The target is phosphohistidine phosphatase from Alphaproteobacteria.

Target sequence: MPTLILMRHAKAVRDNEAPSDRARGLTQRGRREAAEAAAAMRDQGVRPSVVRASNAVRTVETAEIVIGAIAPEVEARFADALYLAEAGVIWADATRVATDAQGAVLTIGHNPGLHELVMRLVERSGERSALARCFLDDMPTASWIAFEVEGGELDSSGARVIGGWAPGREV

Starting binder sequence: SLEVTLRYRGDTYRVRDPSPKLLRLLAEIRARPVADLDIRLDDDGFVMVRVRFEGEDRPRIVPDRPIPPGQ

Here is the predicted structure of the unmutated complex.
Amino acid sequence: MPTLILMRHAKAVRDNEAPSDRARGLTQRGRREAAEAAAAMRDQGVRPSVVRASNAVRTVETAEIVIGAIAPEVEARFADALYLAEAGVIWADATRVATDAQGAVLTIGHNPGLHELVMRLVERSGERSALARCFLDDMPTASWIAFEVEGGELDSSGARVIGGWAPGREV
Amino acid sequence: SLEVTLRYRGDTYRVRDPSPKLLRLLAEIRARPVADLDIRLDDDGFVMVRVRFEGEDRPRIVPDRPIPPGQ
Repeated sequence: MPTLILMRHAKAVRDNEAPSDRARGLTQRGRREAAEAAAAMRDQGVRPSVVRASNAVRTVETAEIVIGAIAPEVEARFADALYLAEAGVIWADATRVATDAQGAVLTIGHNPGLHELVMRLVERSGERSALARCFLDDMPTASWIAFEVEGGELDSSGARVIGGWAPGREV
Repeated sequence: SLEVTLRYRGDTYRVRDPSPKLLRLLAEIRARPVADLDIRLDDDGFVMVRVRFEGEDRPRIVPDRPIPPGQ
């Protein structure tokens, strides 16, 4: 069963500090939180073997921090289709990539589509932990949650929560 | 076209042609006791309306796309 790690990009600069939304890079706080998120992946034994991200600067920079910290052998694959993508697009990309992956697929994306996908998978899993309840309410920047999934159609796939992290939350 | 103005704690968000989901939520907010309400701009550029109604233990969360300031 494929393992998907769904991560939101880390905290980015404001709209007025970049020439476009796509060009908004990470804040210093965002860079610290991305490194903490990566450390949590390592500590929970959830290391990516494939990294997918949108081509926005904030998701690219988040991917670079995670890869540099815990998966330096992995080359990220960036896709314009993941930029502000809806839940179904994120799901289709992650499960397609997972068909050929030899480990976890990390997707770094954007709300609201990413949060919508996470909420659907948490509800499908029946997970009741404090961490899962956090993700039903919010998906903060730099947070991630990992699932084992059956694949196929989003609305019929089984899911099991196998790890997660959010800034300011205990693991 | 329809425009909704959301005012919350000194901030104003304008939404052109709000989604049916947002319109239904706003109607429900007017009709039901609200225990908690939060409206803010998300880091991905969406306005997020988060409401917990009295008697419910989870919030409802509805995003929409605001008109950029100055338009």

Nothing here is measured in a laboratory: the structures and the effects on binding are all computational predictions.

Q: The first step puts serine in place of Asp38, on the binder's third strand, and tryptophan in place of Phe46, on its fourth. What happens?

A: Computed binding goes down, and the starting design remains the baseline. Asp38 has no lasting contact with the target, while Phe46 rests against the target's Pro112. The variant cannot be placed reliably on the target. The larger ring may fit poorly by the proline, but the two changes cannot be separated here.

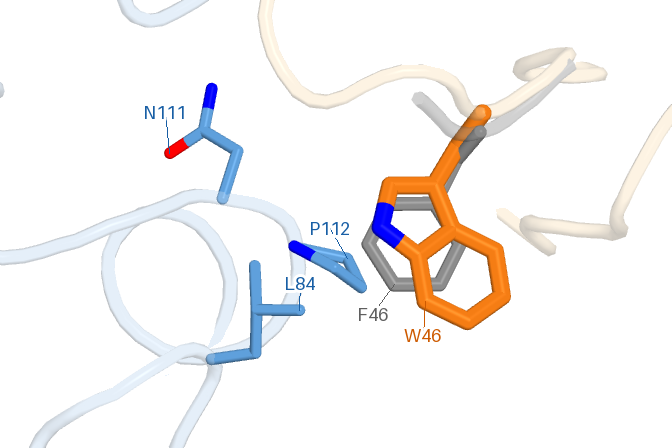
Tryptophan in place of Phe46 near the target's Leu84, Asn111 and Pro112, with the old side chain gray, the new one orange and target residues blue. Throughout, dashed lines are the polar contacts of just the one model drawn; the discussion ignores those that don't recur across predictions.

Q: What about tryptophan in place of Phe46 together with glutamate in place of the binder's loop residue Arg58?

A: Computed binding drops sharply. In the baseline, the binder's Arg58 forms a salt bridge with the target's Glu123 and lies against its Leu136. Glutamate would bring a negative charge up to Glu123, which plausibly adds to any cost of the tryptophan, though the variant's position is too uncertain to tell.

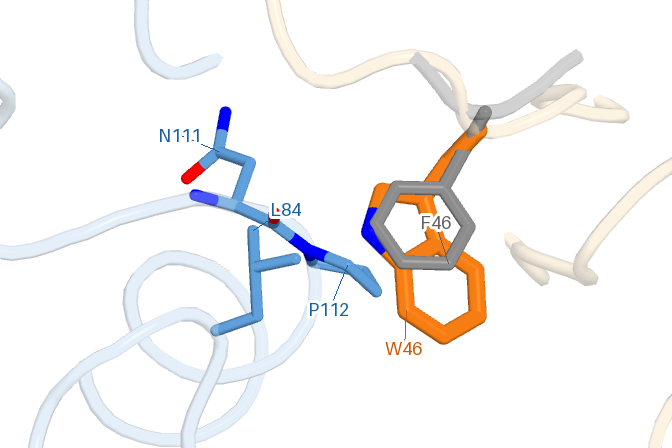
Tryptophan in place of Phe46, beside the target's Leu84, Asn111 and Pro112.

Q: How does the binder fare with phenylalanine in place of Ile61, on its fifth strand?

A: Computed binding goes down. Ile61 touches the target's Asp137, and the ring extends that contact to His115, Met119 and Leu136. Elsewhere, the binder's Arg50 gains a salt bridge with Asp137, its Pro59 loses touch with that residue, and its Arg58 comes close to the like-charged Arg128 of the target. These shifts may offset the broader packing.

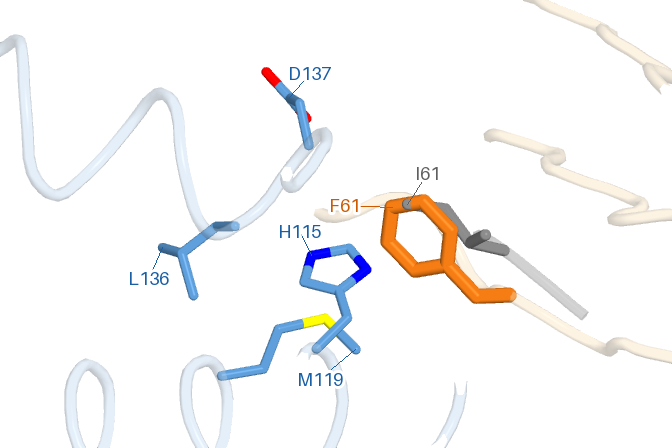
Phenylalanine in place of Ile61, with the target's His115, Met119, Leu136 and Asp137.

Q: What follows from glycine in place of Asp43, in the loop after the binder's third strand?

A: There is a large fall in computed binding. Asp43 nestles against the target's His9, Lys11 and Thr141, forms a salt bridge with Lys11 and hydrogen-bonds to the backbone of Ala12, while its own backbone bonds to the target's Arg24. Glycine removes the charged side chain and may loosen the loop, which probably explains why no dependable binding position emerges.

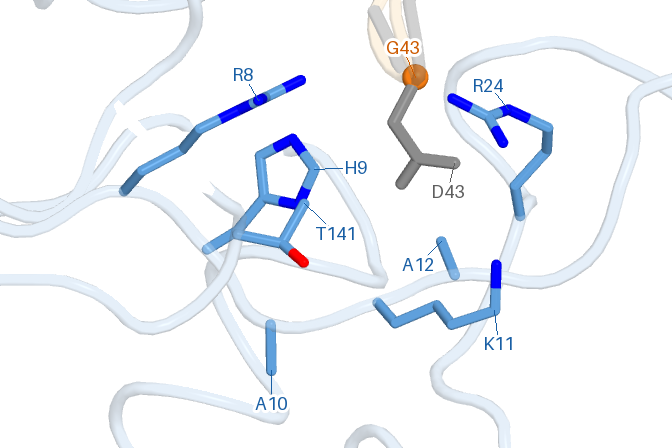
Glycine in place of Asp43, among the target's His9, Lys11, Ala12, Arg24 and Thr141.

Q: And alanine in place of its loop neighbor, Asp44?

A: Computed binding goes down steeply. Asp44 forms salt bridges with the target's own Arg8 and Arg58, hydrogen-bonds to His9, His110 and the backbone of Asn111, and sits against Leu84. Such a pocket of arginines and histidines suits a carboxylate. Alanine's methyl group offers neither charge nor hydrogen bonds, and the variant's placement becomes unreliable.

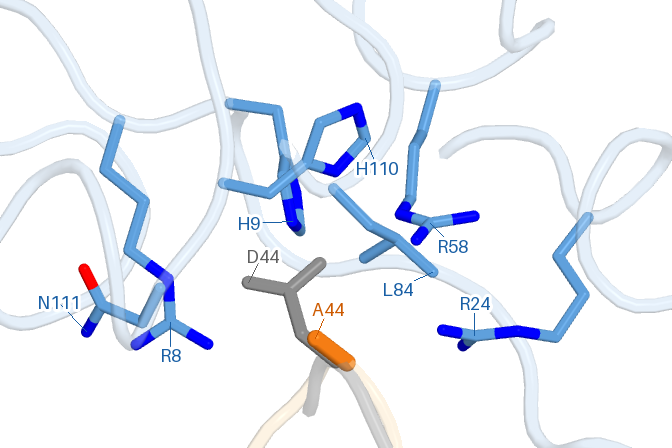
Alanine in place of Asp44, overlaid on the earlier design's pose, with the target's Arg8, His9, Arg58 and His110.

Q: What does proline in place of the binder's Asp43 do?

A: It sends computed binding far down, and the arrangement of the complex is left in doubt. Proline stiffens a loop where glycine relaxes it, yet both fare badly. The likely common cause is the missing carboxylate, which pairs with the target's Lys11 and bonds to Ala12.

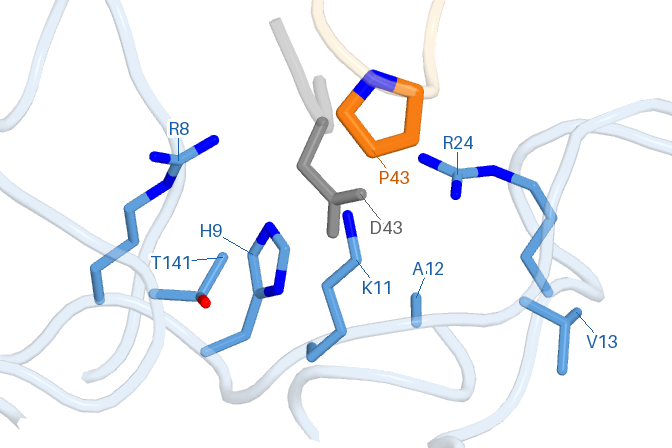
Proline in place of Asp43, superimposed on the earlier design's pose, near the target's His9, Lys11, Ala12 and Arg24.

Q: The next step combines methionine in place of the binder's Arg58 with valine in place of Pro63, on its fifth strand. Which way does it go?

A: Computed binding falls a long way. Methionine might still lie against the target's Leu136, but it cannot form arginine's salt bridge with Glu123. Valine replaces a ring that touches the target's Pro112. Without a trustworthy model of the complex, the loss cannot be pinned on either change.

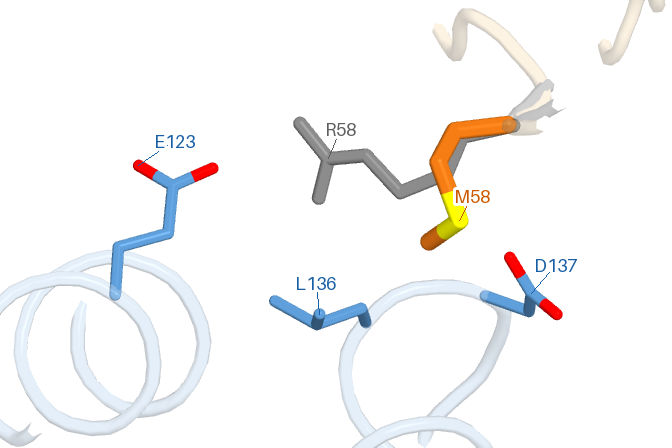
Methionine in place of the binder's Arg58, laid over the earlier design's pose, with the target's Glu123, Leu136 and Asp137.

Q: What is the effect of tryptophan in place of the binder's Pro63?

A: Computed binding goes up greatly, and this design becomes the baseline. Proline reaches only the target's Pro112, whereas tryptophan spreads over Pro112, His115, Glu116 and Met119 along a target helix. The broad ring probably helps by covering surface that proline leaves exposed. Dropping proline may also suit the strand.

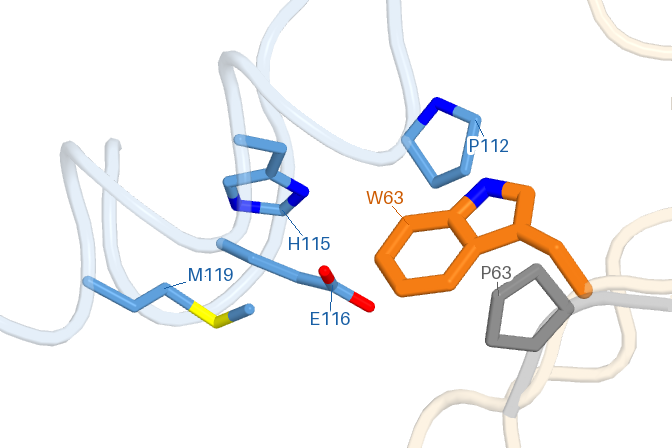
Tryptophan in place of Pro63, with the target's Pro112, His115, Glu116 and Met119.

Q: With Trp63 carried forward, what comes of tyrosine in place of Asp42, on the binder's third strand, plus tryptophan in place of Phe46?

A: Computed binding drops heavily. In the baseline, Asp42 forms a salt bridge with the target's Arg8, and Phe46 sits against Leu84 and Pro112. The pair removes a charge and adds bulk beside the binder's acidic loop. Either could disturb the fit, and the variant settles into no clear position.

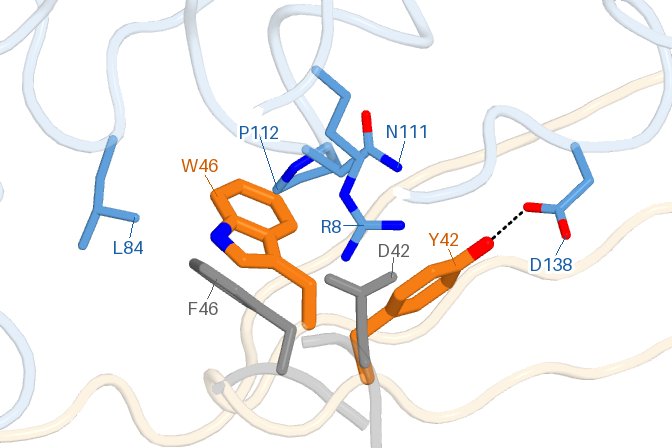
Tyrosine in place of Asp42 and tryptophan in place of Phe46, with the target's Arg8, Leu84, Asn111, Pro112 and Asp138.

Q: What if tryptophan in place of Phe46 is the only change to the baseline?

A: Computed binding goes down. Tryptophan keeps the contact with the target's Pro112 but loses the one with Leu84, suggesting that the smaller phenyl ring fits better between them. The fall is milder than in the previous step, so tyrosine at 42 probably carries a cost of its own.

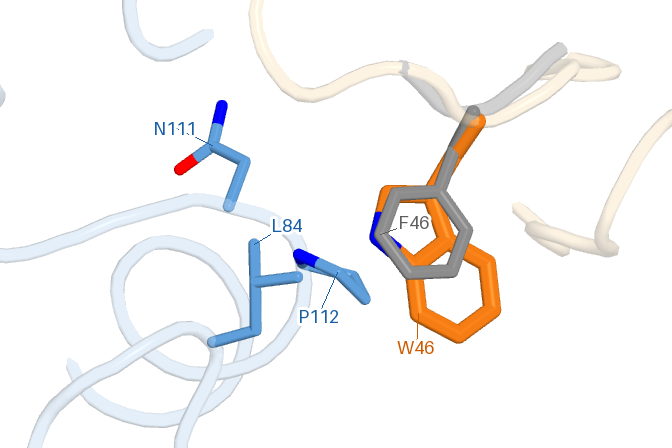
Tryptophan in place of Phe46, shown with the target's Leu84, Asn111 and Pro112.

Q: How do glutamate in place of the binder's Asp42 and leucine in place of its Ile61 perform together?

A: They bring computed binding down. Glu42 keeps the salt bridge with the target's Arg8 and adds a hydrogen bond to Asn111, but it also approaches the negative Asp138. Leu61 only grazes the target's His115, Met119, Leu136 and Asp137, where isoleucine rests firmly on Asp137. The binder's Asp43 also stops packing against Lys11. Repulsion and looser packing could both contribute.

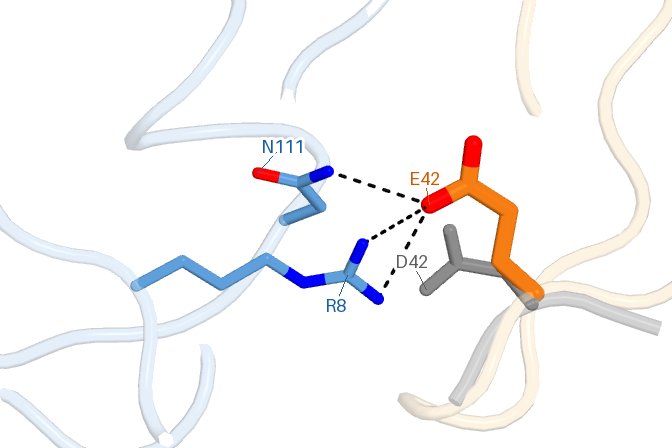
Glutamate in place of Asp42, with the target's Arg8 and Asn111.

Q: What happens with phenylalanine in place of both Ile61 and Asp64, on the binder's fifth strand?

A: Computed binding goes up, and both changes join Trp63 in the baseline. Phe61 reaches beyond the target's Asp137 to His115 and Met119, while the binder's Trp63 gives up its contact with His115. Neither residue at 64 touches the target consistently. Since Phe61 alone lowers computed binding in the starting design, the gain may depend on Trp63, on Phe64 or on both. The contacts do not settle which.

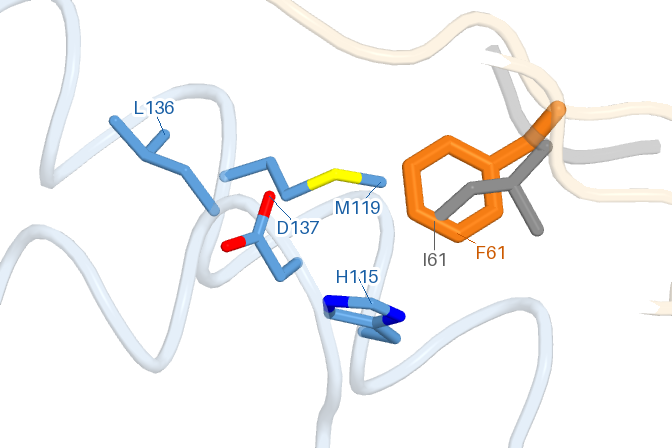
Phenylalanine in place of Ile61, near the target's His115, Met119, Leu136 and Asp137.

Q: From this baseline, what does leucine in place of Arg50, on the binder's fourth strand, bring?

A: Computed binding goes far down. Arg50 hydrogen-bonds to the backbone of the target's Asp137, and leucine merely brushes that residue. A long, positive hydrogen-bond donor seems to suit this acidic stretch much better than a hydrocarbon side chain.

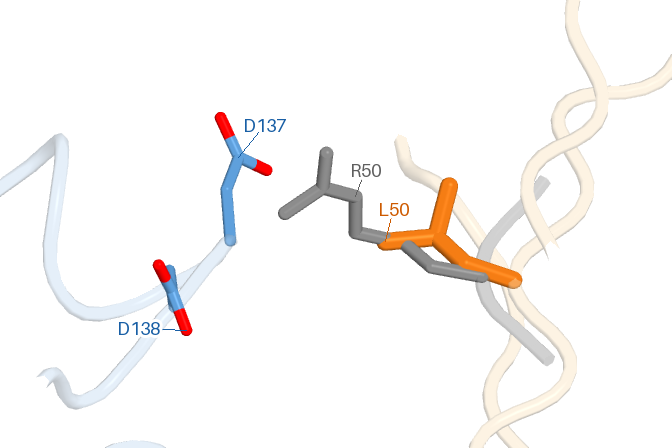
Leucine in place of Arg50, beside the target's Asp137 and Asp138.

Q: What is the result of tyrosine in place of the binder's Asp44?

A: Computed binding falls sharply, with no reliable placement on the target. Tyrosine can hydrogen-bond, but it is bulky and cannot form salt bridges with the target's Arg8 and Arg58. That small alanine also fares badly points to the missing negative charge more than to size alone.

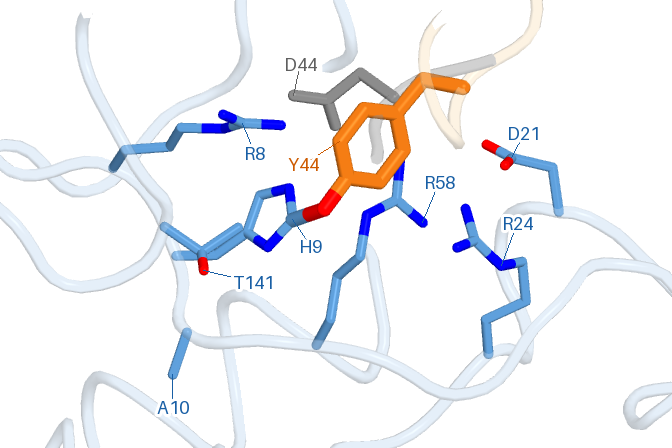
Tyrosine in place of Asp44, with the target's Arg8, His9, Arg24 and Arg58.

Q: How does the binder respond to aspartate in place of Arg50 along with alanine in place of the loop residue Arg65?

A: Computed binding takes a large drop. Arg50's bond to the backbone of the target's Asp137 disappears, as does Arg65's faint contact with Leu84, and neither replacement makes lasting contact. Aspartate may also be repelled by the target's Asp137 and Asp138. The leucine result makes position 50 the likelier cause, though the change at 65 is never tested alone.

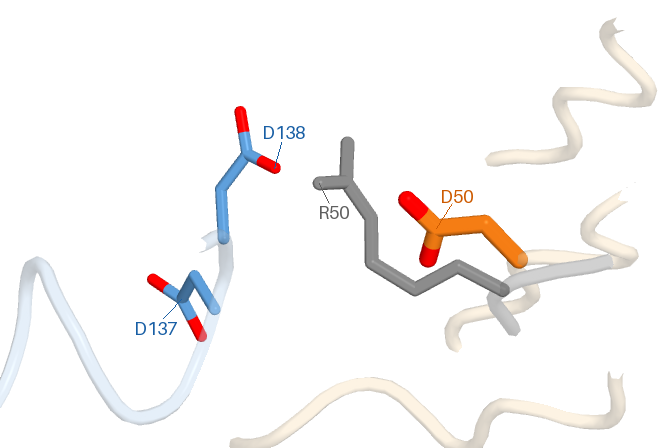
Aspartate in place of Arg50, with the target's Asp137 and Asp138.

The best design overall carries Phe61, Trp63 and Phe64. Its computed binding is far above that of the starting design, and its interface is predicted with confidence.

Final binder sequence: SLEVTLRYRGDTYRVRDPSPKLLRLLAEIRARPVADLDIRLDDDGFVMVRVRFEGEDRPRFVWFRPIPPGQ

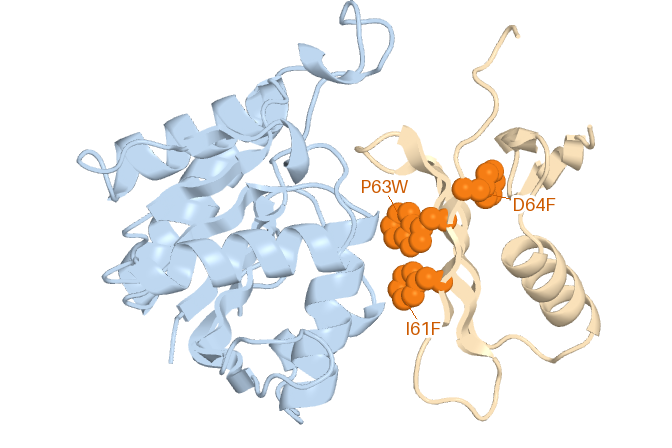
The whole final complex, with the target pale blue, the binder pale orange and the side chains that differ from the start as orange spheres.

For this target, the predictions favor an acidic anchor on the binder: Asp44 in the pocket formed by the target's Arg8, His9, Arg58 and His110, Asp43 beside Lys11, and Asp42 paired with Arg8. They favor positive side chains facing the target's acidic residues, with the binder's Arg50 at Asp137 and its Arg58 at Glu123. The binder's Arg40 also pairs with Asp138 in the final model, though no step tests it.

Aromatic rings suit the surface in between. Phe46 fits against the target's Leu84 and Pro112. Trp63, the clearest single gain, ends up against Asn111 and Pro112. Phe61 covers His115 and Met119, but is favored only in the company of Trp63 and Phe64.

The predictions argue against removing the carboxylate at 43 or 44, enlarging Phe46 to tryptophan, or giving up Arg50. Replacing the binder's Asp42 or Arg58 also looks unfavorable, although that evidence comes only from paired changes.